A nanobody against a tetratricopeptide repeat protein: swaps at the interface

Target, a tetratricopeptide repeat protein from Bacteroidales, possibly a single domain of it: MEARYNNIRTLISEEKLEQAIKEIDEIIAQDANQDIAYYLKGNVFRKQQDWQNAINNYSLAIEINPSSPAKDARDMCIEILNFYNTDMYNH
Starting nanobody, with residues numbered straight along the chain: QVQLQESGGGLVQPGGSLRLSCAASGSISSYRLMGWYRQPPGKQREWVATIFRSGRILYADSVKGRFAISRDNAKNTVYLQMNDLKPEDTAVYYCNASPGRSSSWGQGTQVTVSS

Predicted complex (target, then binder):
């Protein structure tokens, strides 16, 4: 399992994001309780600057494992999203 | 540690419906994840649906729009409503509860979809 996650980290660093998502989704199809899978999916969405989907996936990782590194990553994405919503008035 | 018991399986025609229940021996309100998995004949167990303590719900692509997971914390029960059943839905269905450190599995209930 660790080698599989390390391969996904490499795919993400190489900007092969569609491939990374496919591998992540195959892991989830076998075991939906893998917090690392949702953390890595959040990392993919963060690289795409899709802050809401990044936050959503980081939140799933945190619900499974409160010690997940997704906690800090989500906080950063929330700050970015709040900055855009507050400064750009769209409500 | 909670004990889980599935029920509601059976033989059904294609296109039919079944409702599975997973009764827990104790409180389920504190479990982070409650979910359903299935094991088709001769294949690996596969994920079907998860409901998180927050109320968030995820489905496997193969069952989206046909299956609905829910829970009733007062009855300590998780449900899987299965509609528009297909022969490929034939499997033993297992309930899973994940409190973080250890998980509990039910004994399984057989669902057979055959004409």
């Amino acid at each position: 399992m660790e080698a599989r996650y390390n391969n996904i980290r490499t795919l993400i660093s190489e900007e092969k994001l569609e491939q990374a998502i496919k591998e992540i989704d195959e892991i989830i199809a076998q075991d939906a309780n893998q917090d690392i899978a949702y953390y890595l999916k959040g990392n993919v969405f963060r690289k795409q600057q899709d802050w809401q989907n990044a936050i959503n996936n980081y939140s799933l990782a945190i619900e499974i494992n409160p010690s997940s590194p997704a906690k800090d990553a989500r906080d950063m994405c929330i700050e970015i999203l709040n900055f855009y919503n507050t400064d750009m008035y769209n409500h | 540690q909670v004990q889980l018991q599935e029920s509601g399986g059976g033989l059904v025609q294609p296109g039919g419906s079944l409702r599975l229940s997973c009764a827990a021996s104790g409180s389920i309100s504190s479990y982070r994840l409650m979910g359903w998995y299935r094991q088709p004949p001769g294949k690996q167990r596969e994920w079907v649906a998860t409901i998180f303590r927050s109320g968030r719900i995820l489905y496997a692509d193969s069952v989206k729009g046909r299956f609905a997971i829910s829970r009733d914390n007062a009855k300590n029960t998780v449900y899987l409503q299965m509609n528009d059943l297909k022969p490929e839905d034939t499997a033993v269905y297992y309930c899973n509860a994940s409190p973080g450190r250890s998980s509990s599995w039910g004994q399984g209930t057989q669902v057979t979809v055959s004409s």
Everything said here about structure and binding is computed, not measured in an experiment.

What happens when Arg101→Tyr, a swap in CDR3, trades a long charged side chain for an aromatic one?

Result: The mutant is predicted to bind worse, so the starting nanobody remains the best design so far. Arg101 has no steady contact with the target, while Tyr101 gains a hydrogen bond to the target's Asn65, in a loop. The added bond would suggest the opposite outcome, so the contacts don't explain this one.

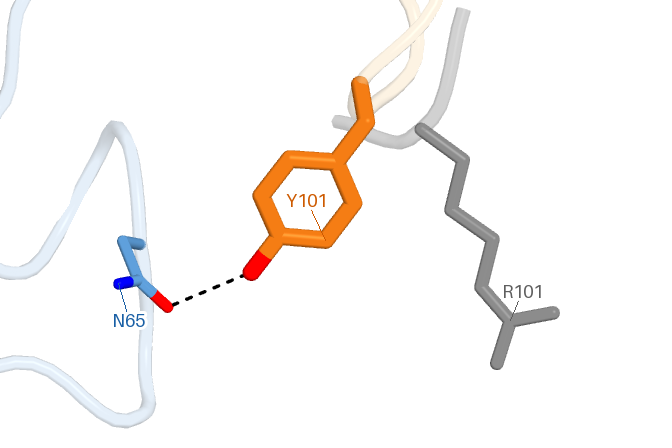
Close-up of Arg101→Tyr, with the old side chain in gray, the new one in orange and the target's Asn65 in blue. Throughout, dashed lines are the polar contacts of just the one model drawn; the text counts only contacts that most of the models share.

What does Tyr31→Phe do in CDR1, where the swap removes only a hydroxyl group?

Result: Predicted affinity falls, and the swap is not kept. Neither Tyr31 nor Phe31 has a steady contact with the target, so the interface offers no direct reason. A residue can matter in the model without touching the partner, but nothing here shows how.

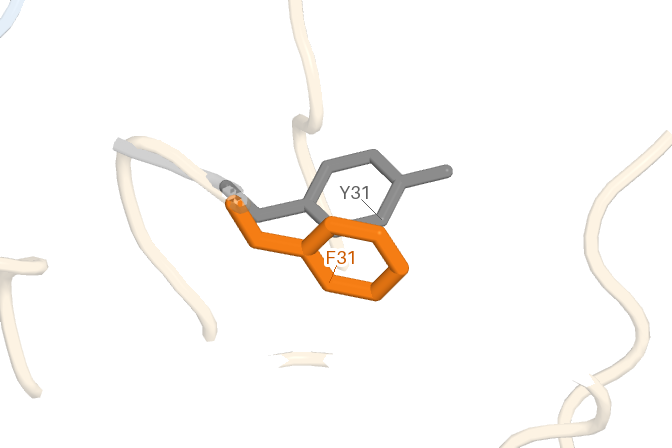
Close-up of Tyr31→Phe, with no target residue close enough to be drawn.

Two CDR3 swaps come together: Pro99→Asn and Ser103→Gln. Does adding two polar side chains help or hurt?

Result: The modelled interface improves, and this mutant becomes the best design so far. Neither original residue has a steady contact. Asn99 now lightly touches the target's Ile64, and Gln103 comes near Asp31 and Asn33 in a target loop. Polar side chains plausibly suit that polar loop, though the contacts are slight and the two swaps can't be credited separately.

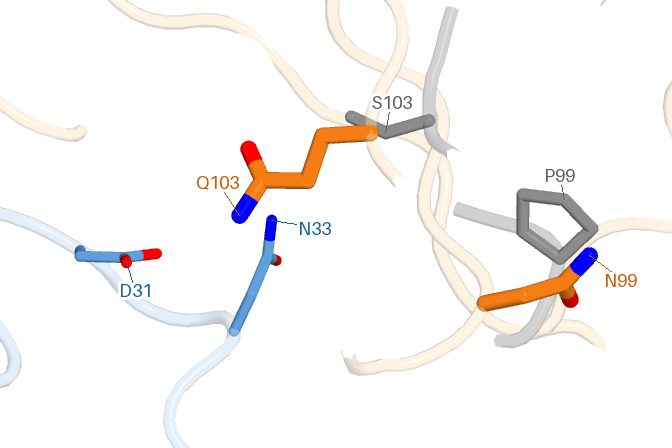
Close-up of Ser103→Gln and Pro99→Asn, with the target's Asp31 and Asn33.

In CDR2, how does the complex respond to Ser54→Arg, a small polar residue replaced by a large, positively charged one?

Result: The swap is predicted to destabilize the complex, and it is dropped. Ser54 hydrogen-bonds to the target's Glu63, on a helix. Arg54 keeps a hydrogen bond to Glu63, but through its backbone, and its side chain lies against the same residue. Opposite charges might be expected to help, so the loss probably reflects something else, perhaps the sheer size of arginine.

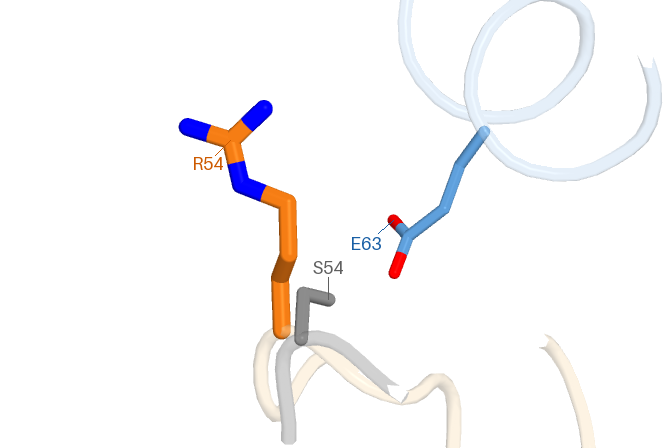
Close-up of Ser54→Arg, with the target's Glu63.

Now Leu33→Trp in CDR1 is paired with Ser98→Leu in CDR3. Can the interface take two larger, greasier side chains?

Result: The pair is predicted to be severely damaging, and the best design so far is unchanged. Before the swaps, Leu33 rests against the target's Asn33 and Ile64, and Ser98 lightly touches Asn33. Afterwards the model can't place the binder reliably, so there are no new contacts to trust. Added bulk may crowd this region, but the pair doesn't show which swap does the harm.

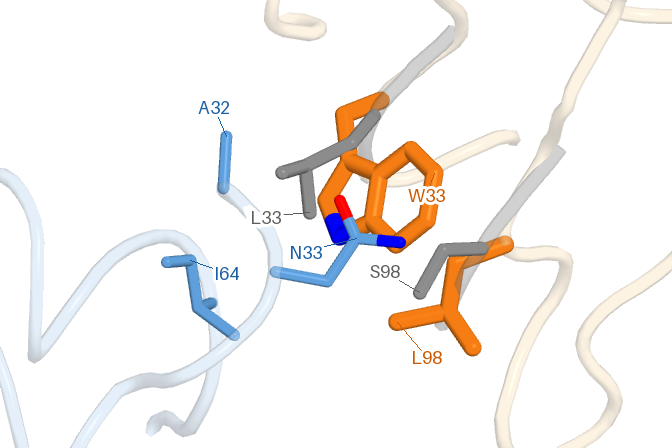
Close-up of Leu33→Trp and Ser98→Leu, the mutant laid onto the earlier design's pose, with the target's Ala32, Asn33 and Ile64.

Leu33→Thr is tried by itself. What follows when this CDR1 position becomes smaller and polar?

Result: Predicted affinity rises, and the mutant becomes the best design so far. Leu33 makes nonpolar contact with the target's Asn33 and Ile64; Thr33 instead hydrogen-bonds to Asn33. Since this swap stands alone, the gain belongs to it. A likely reason is that a polar side chain matches polar Asn33 better than leucine does.

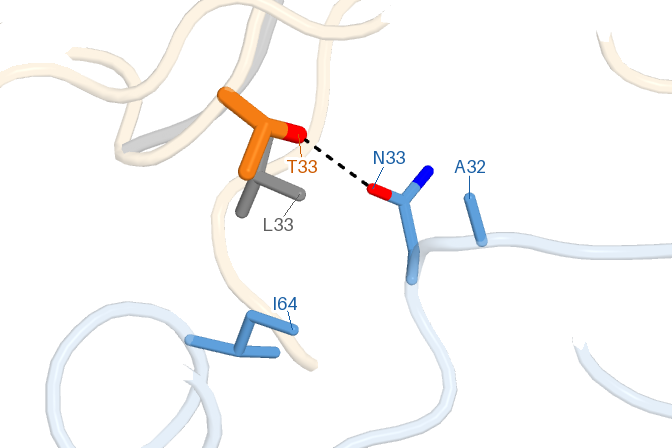
Close-up of Leu33→Thr, with the target's Ala32, Asn33 and Ile64.

Gly100→Pro replaces the most flexible residue in CDR3 with the most rigid. Does binding change?

Result: The swap is tolerated, with predicted affinity about level, and it is not carried forward. Gly100 only grazes the target's Ile64, whereas Pro100 lightly touches Ile64, Asn65 and Pro66. Elsewhere, the binder's framework residue Gln44 gains a hydrogen bond to the target's Gln30. These extra contacts bring no clear predicted benefit.

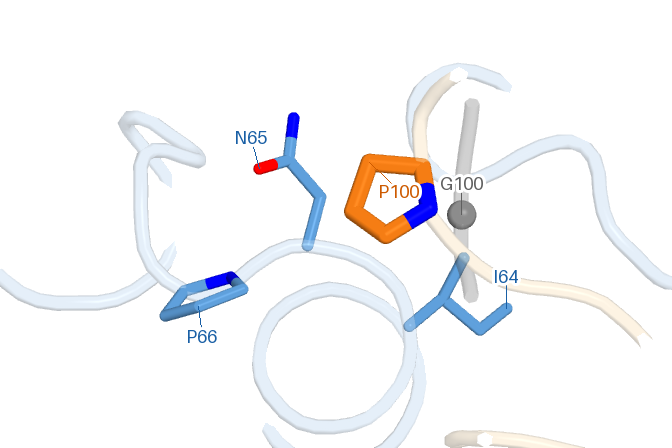
Close-up of Gly100→Pro, with the target's Ile64, Asn65 and Pro66.

Three swaps are combined: Thr33→Ile in CDR1, Leu58→Phe in CDR2 and Asn96→Ser in CDR3. Where does the binder settle?

Result: The mutant is predicted to bind worse, and the binder sits differently on the target. In the best design so far, Thr33 and Asn96 each hydrogen-bond to the target's Asn33, and Leu58 lies against Tyr38 and Leu60. In the new pose, Ile33 meets Asp75 and Glu79, Phe58 meets Arg46, Ala73 and Met76, and Ser96 has no steady contact. Losing both bonds to Asn33 may help unseat the original pose, but the three effects can't be separated.

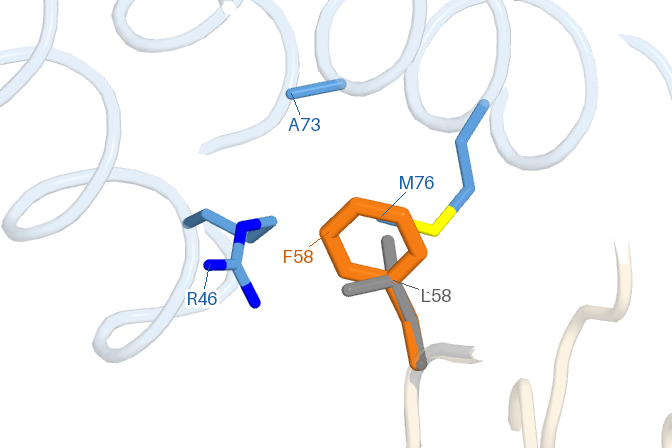
Close-up of Leu58→Phe, the old binder laid onto the new pose, with the target's Arg46, Ala73 and Met76.

What if Thr33→Ile is instead paired with Arg101→Tyr in CDR3?

Result: The modelled interface deteriorates, and neither swap is kept. Thr33 loses its hydrogen bond to the target's Asn33, and Ile33 makes nonpolar contact with Asn33 and Ile64 instead. Arg101 has a light touch on Asn65, which Tyr101 gives up. Isoleucine can't replace threonine's side-chain hydrogen bond, a plausible part of the loss, though Arg101→Tyr may contribute too.

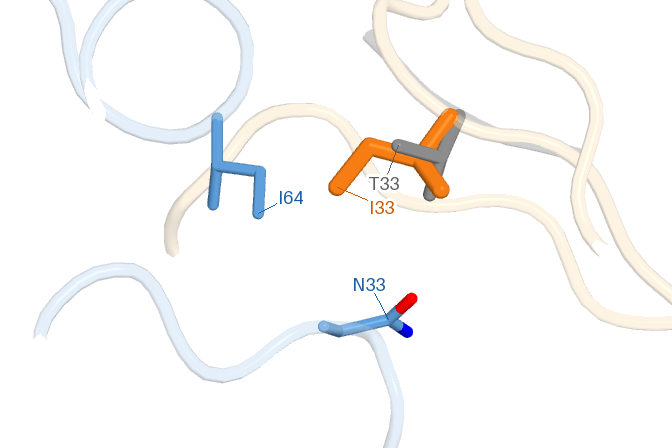
Close-up of Thr33→Ile, with the target's Asn33 and Ile64.

Thr33→Leu restores the starting residue at this CDR1 position, and Met34→Thr changes its neighbour. How does the pair fare?

Result: Predicted affinity falls, and the best design so far stands. Leu33 touches the target's Ile64 but lacks the hydrogen bond that Thr33 makes to Asn33. Ser98 of the binder gains a bond to that same Asn33, evidently without making up the difference. Residue 34 has no steady target contact before or after, so its share is unknown.

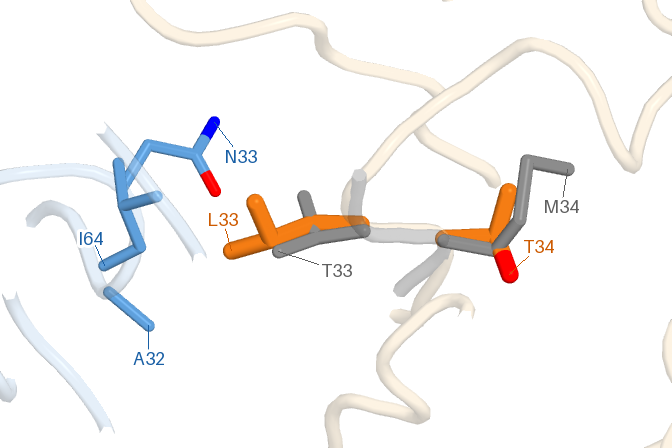
Close-up of Thr33→Leu and Met34→Thr, with the target's Ala32, Asn33 and Ile64.

Arg32→Ile in CDR1 joins Asn96→Met and Ser98→Lys in CDR3. What becomes of the complex?

Result: This mutant is predicted to bind far worse, and it is set aside. Before the swaps, Arg32 lies against the target's Ile64 and Pro66, Asn96 hydrogen-bonds to Asn33, and Ser98 sits against Asn33. The model then loses any dependable placement. Methionine can't supply asparagine's side-chain hydrogen bond, which may matter, but three swaps at once leave the blame shared.

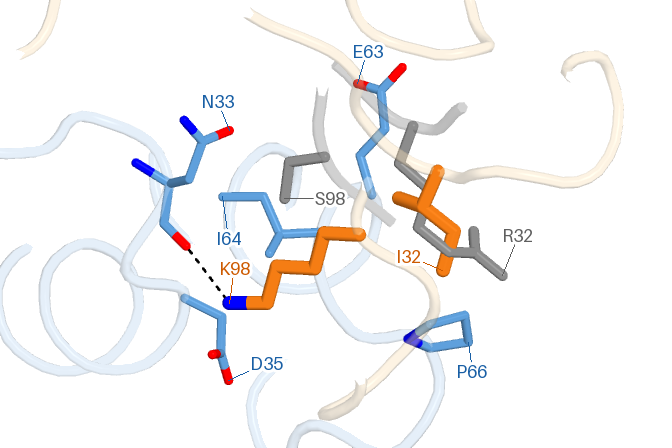
Close-up of Arg32→Ile and Ser98→Lys, with the target's Asn33, Asp35, Glu63, Ile64 and Pro66.

Arg32→Tyr in CDR1 is combined with Ser54→Glu in CDR2. Does this pair suit the target?

Result: The pair is predicted to be damaging, so both swaps are dropped. Tyr32 keeps Arg32's contacts with the target's Ile64 and Pro66. Ser54's hydrogen bond to Glu63 disappears, however, and Glu54 has no steady contact; Leu58 also loses its contact with Tyr38. Two negative charges facing each other would be expected to repel, a likely but unisolated cause.

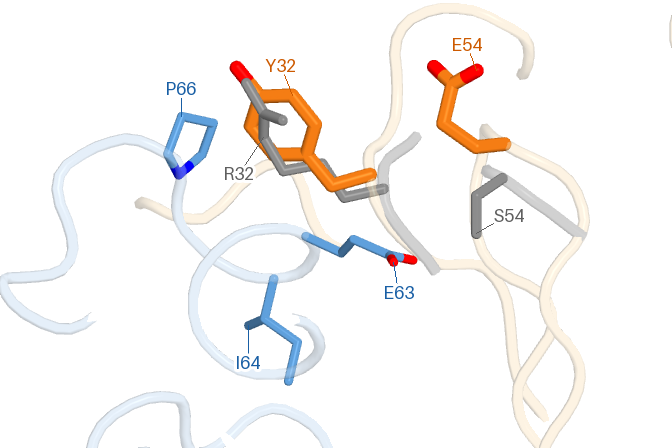
Close-up of Arg32→Tyr and Ser54→Glu, with the target's Glu63, Ile64 and Pro66.

Tyr31→Phe and Gly100→Pro return, now alongside Phe52→Leu in CDR2. What does the trio do?

Result: The trio is predicted to be advantageous, and this mutant becomes the best design so far. Phe52 touches the target's Leu60, Glu63 and Ile64, while the smaller Leu52 keeps only Glu63. Pro100 now rests against Asn65, and Gln44 hydrogen-bonds to Gln30. Arg32 loses contact with Ile64, and Leu58 with Tyr38. Residue 31 still has no steady contact. Gains and losses are mixed, so the contacts don't settle which swap helps.

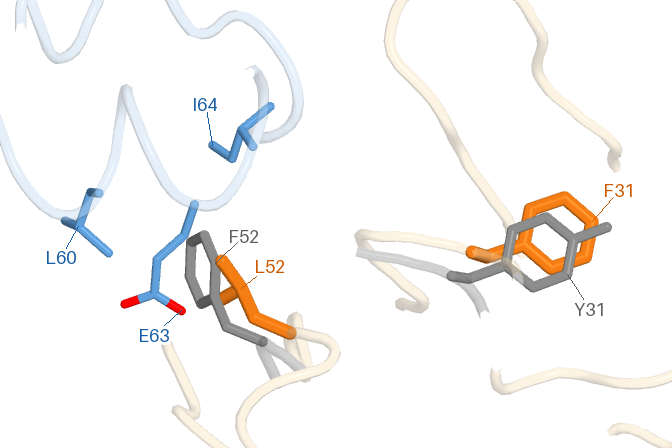
Close-up of Phe52→Leu and Tyr31→Phe, with the target's Leu60, Glu63 and Ile64.

Ser54→Phe and Arg56→Leu, both in CDR2, are joined by Ser98→Gly in CDR3. How well does the interface hold?

Result: Predicted affinity falls sharply, and the best design so far is retained. There, Ser54 hydrogen-bonds to the target's Glu63, Arg56 forms a salt bridge with Glu63 and lies along Leu60, and Ser98 touches Asn33. The mutant has no pose worth trusting. Two swaps replace polar or charged partners of Glu63 with nonpolar ones, a plausible reason, though the trio isn't separated.

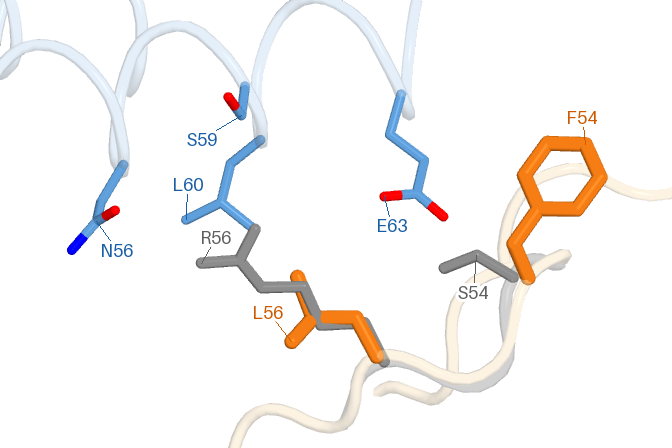
Close-up of Arg56→Leu and Ser54→Phe, with the target's Asn56, Ser59, Leu60 and Glu63.

What comes of joining Arg32→Leu in CDR1 with Arg56→Leu and Leu58→Phe in CDR2?

Result: The mutant is predicted to destabilize the complex badly, and it is rejected. Arg32 hydrogen-bonds to the backbone of the target's Glu63 and touches Pro66; Arg56 has its salt bridge with Glu63; Leu58 rests on Leu60. No reliable pose survives the swaps. Removing two positive charges beside Glu63 may be costly, but Leu58→Phe can't be cleared.

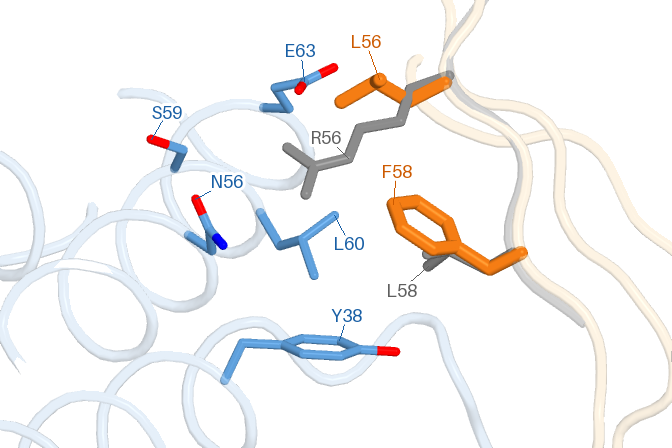
Close-up of Leu58→Phe and Arg56→Leu, the mutant laid onto the earlier design's pose, with the target's Tyr38, Asn56, Ser59, Leu60 and Glu63.

Arg56→Phe is made alone in CDR2. Can an aromatic ring stand in for arginine?

Result: The swap is predicted to be highly damaging, and it is not carried forward. Phe56 still touches the target's Leu60, but the salt bridge with Glu63 is gone. Ser54 gains a backbone hydrogen bond to Glu63, while Trp47 loses its contact with Ala29. The lost charge pairing is the likeliest reason, and here residue 56 is the only one changed.

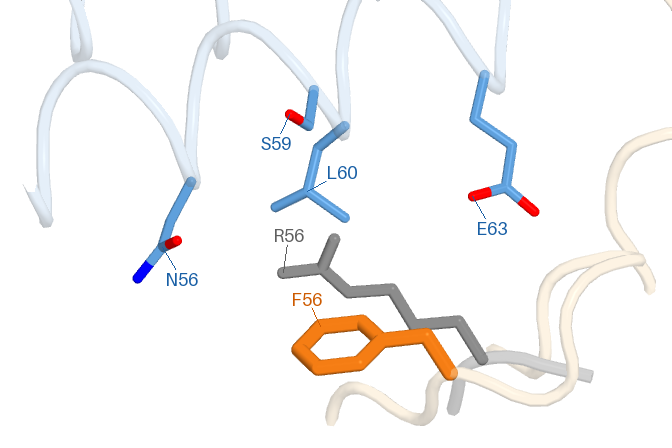
Close-up of Arg56→Phe, with the target's Asn56, Ser59, Leu60 and Glu63.

The best design overall carries Tyr31→Phe, Leu33→Thr, Phe52→Leu, Pro99→Asn, Gly100→Pro and Ser103→Gln, and is predicted to bind far better than the start: QVQLQESGGGLVQPGGSLRLSCAASGSISSFRTMGWYRQPPGKQREWVATILRSGRILYADSVKGRFAISRDNAKNTVYLQMNDLKPEDTAVYYCNASNPRSQSWGQGTQVTVSS

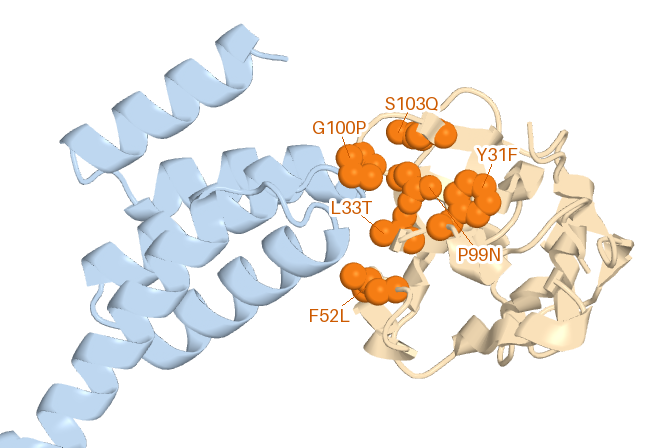
The whole final complex, with the target in pale blue, the binder in pale orange and the side chains that differ from the start as orange spheres.

What does this target want from a binder? The predictions favor polar and charged partners for two target residues, Asn33 and Glu63. For Asn33, threonine at binder position 33 is the clearest choice: it gains on leucine by itself, and mutants that put isoleucine or leucine back all fare worse, though always with other swaps. Asn96 also bonds to Asn33, and mutants with serine or methionine there do worse, again in company.

For Glu63, the predictions favor arginine at position 56. Phenylalanine alone is very costly, and both mutants with leucine there fail too. Position 54 favors a small polar serine: arginine alone is worse, and glutamate and phenylalanine appear only in losing combinations. Arg32 is best kept, although its replacements were never tested singly.

Around these sit nonpolar contacts, with Trp47 against Ile28, Ala29 and Ala32, and Leu58 against Leu60. Phenylalanine at 58 appears only in losing mutants. Leucine at 52 and proline at 100 belong to a winning trio, but proline alone is neutral. Phenylalanine at 31 hurts alone yet is accepted in that trio, a reminder that a swap's effect can depend on its background.

The predictions advise against giving up the charge at 56, adding bulk at 54, or replacing Arg101 with tyrosine, even where a new contact looks attractive.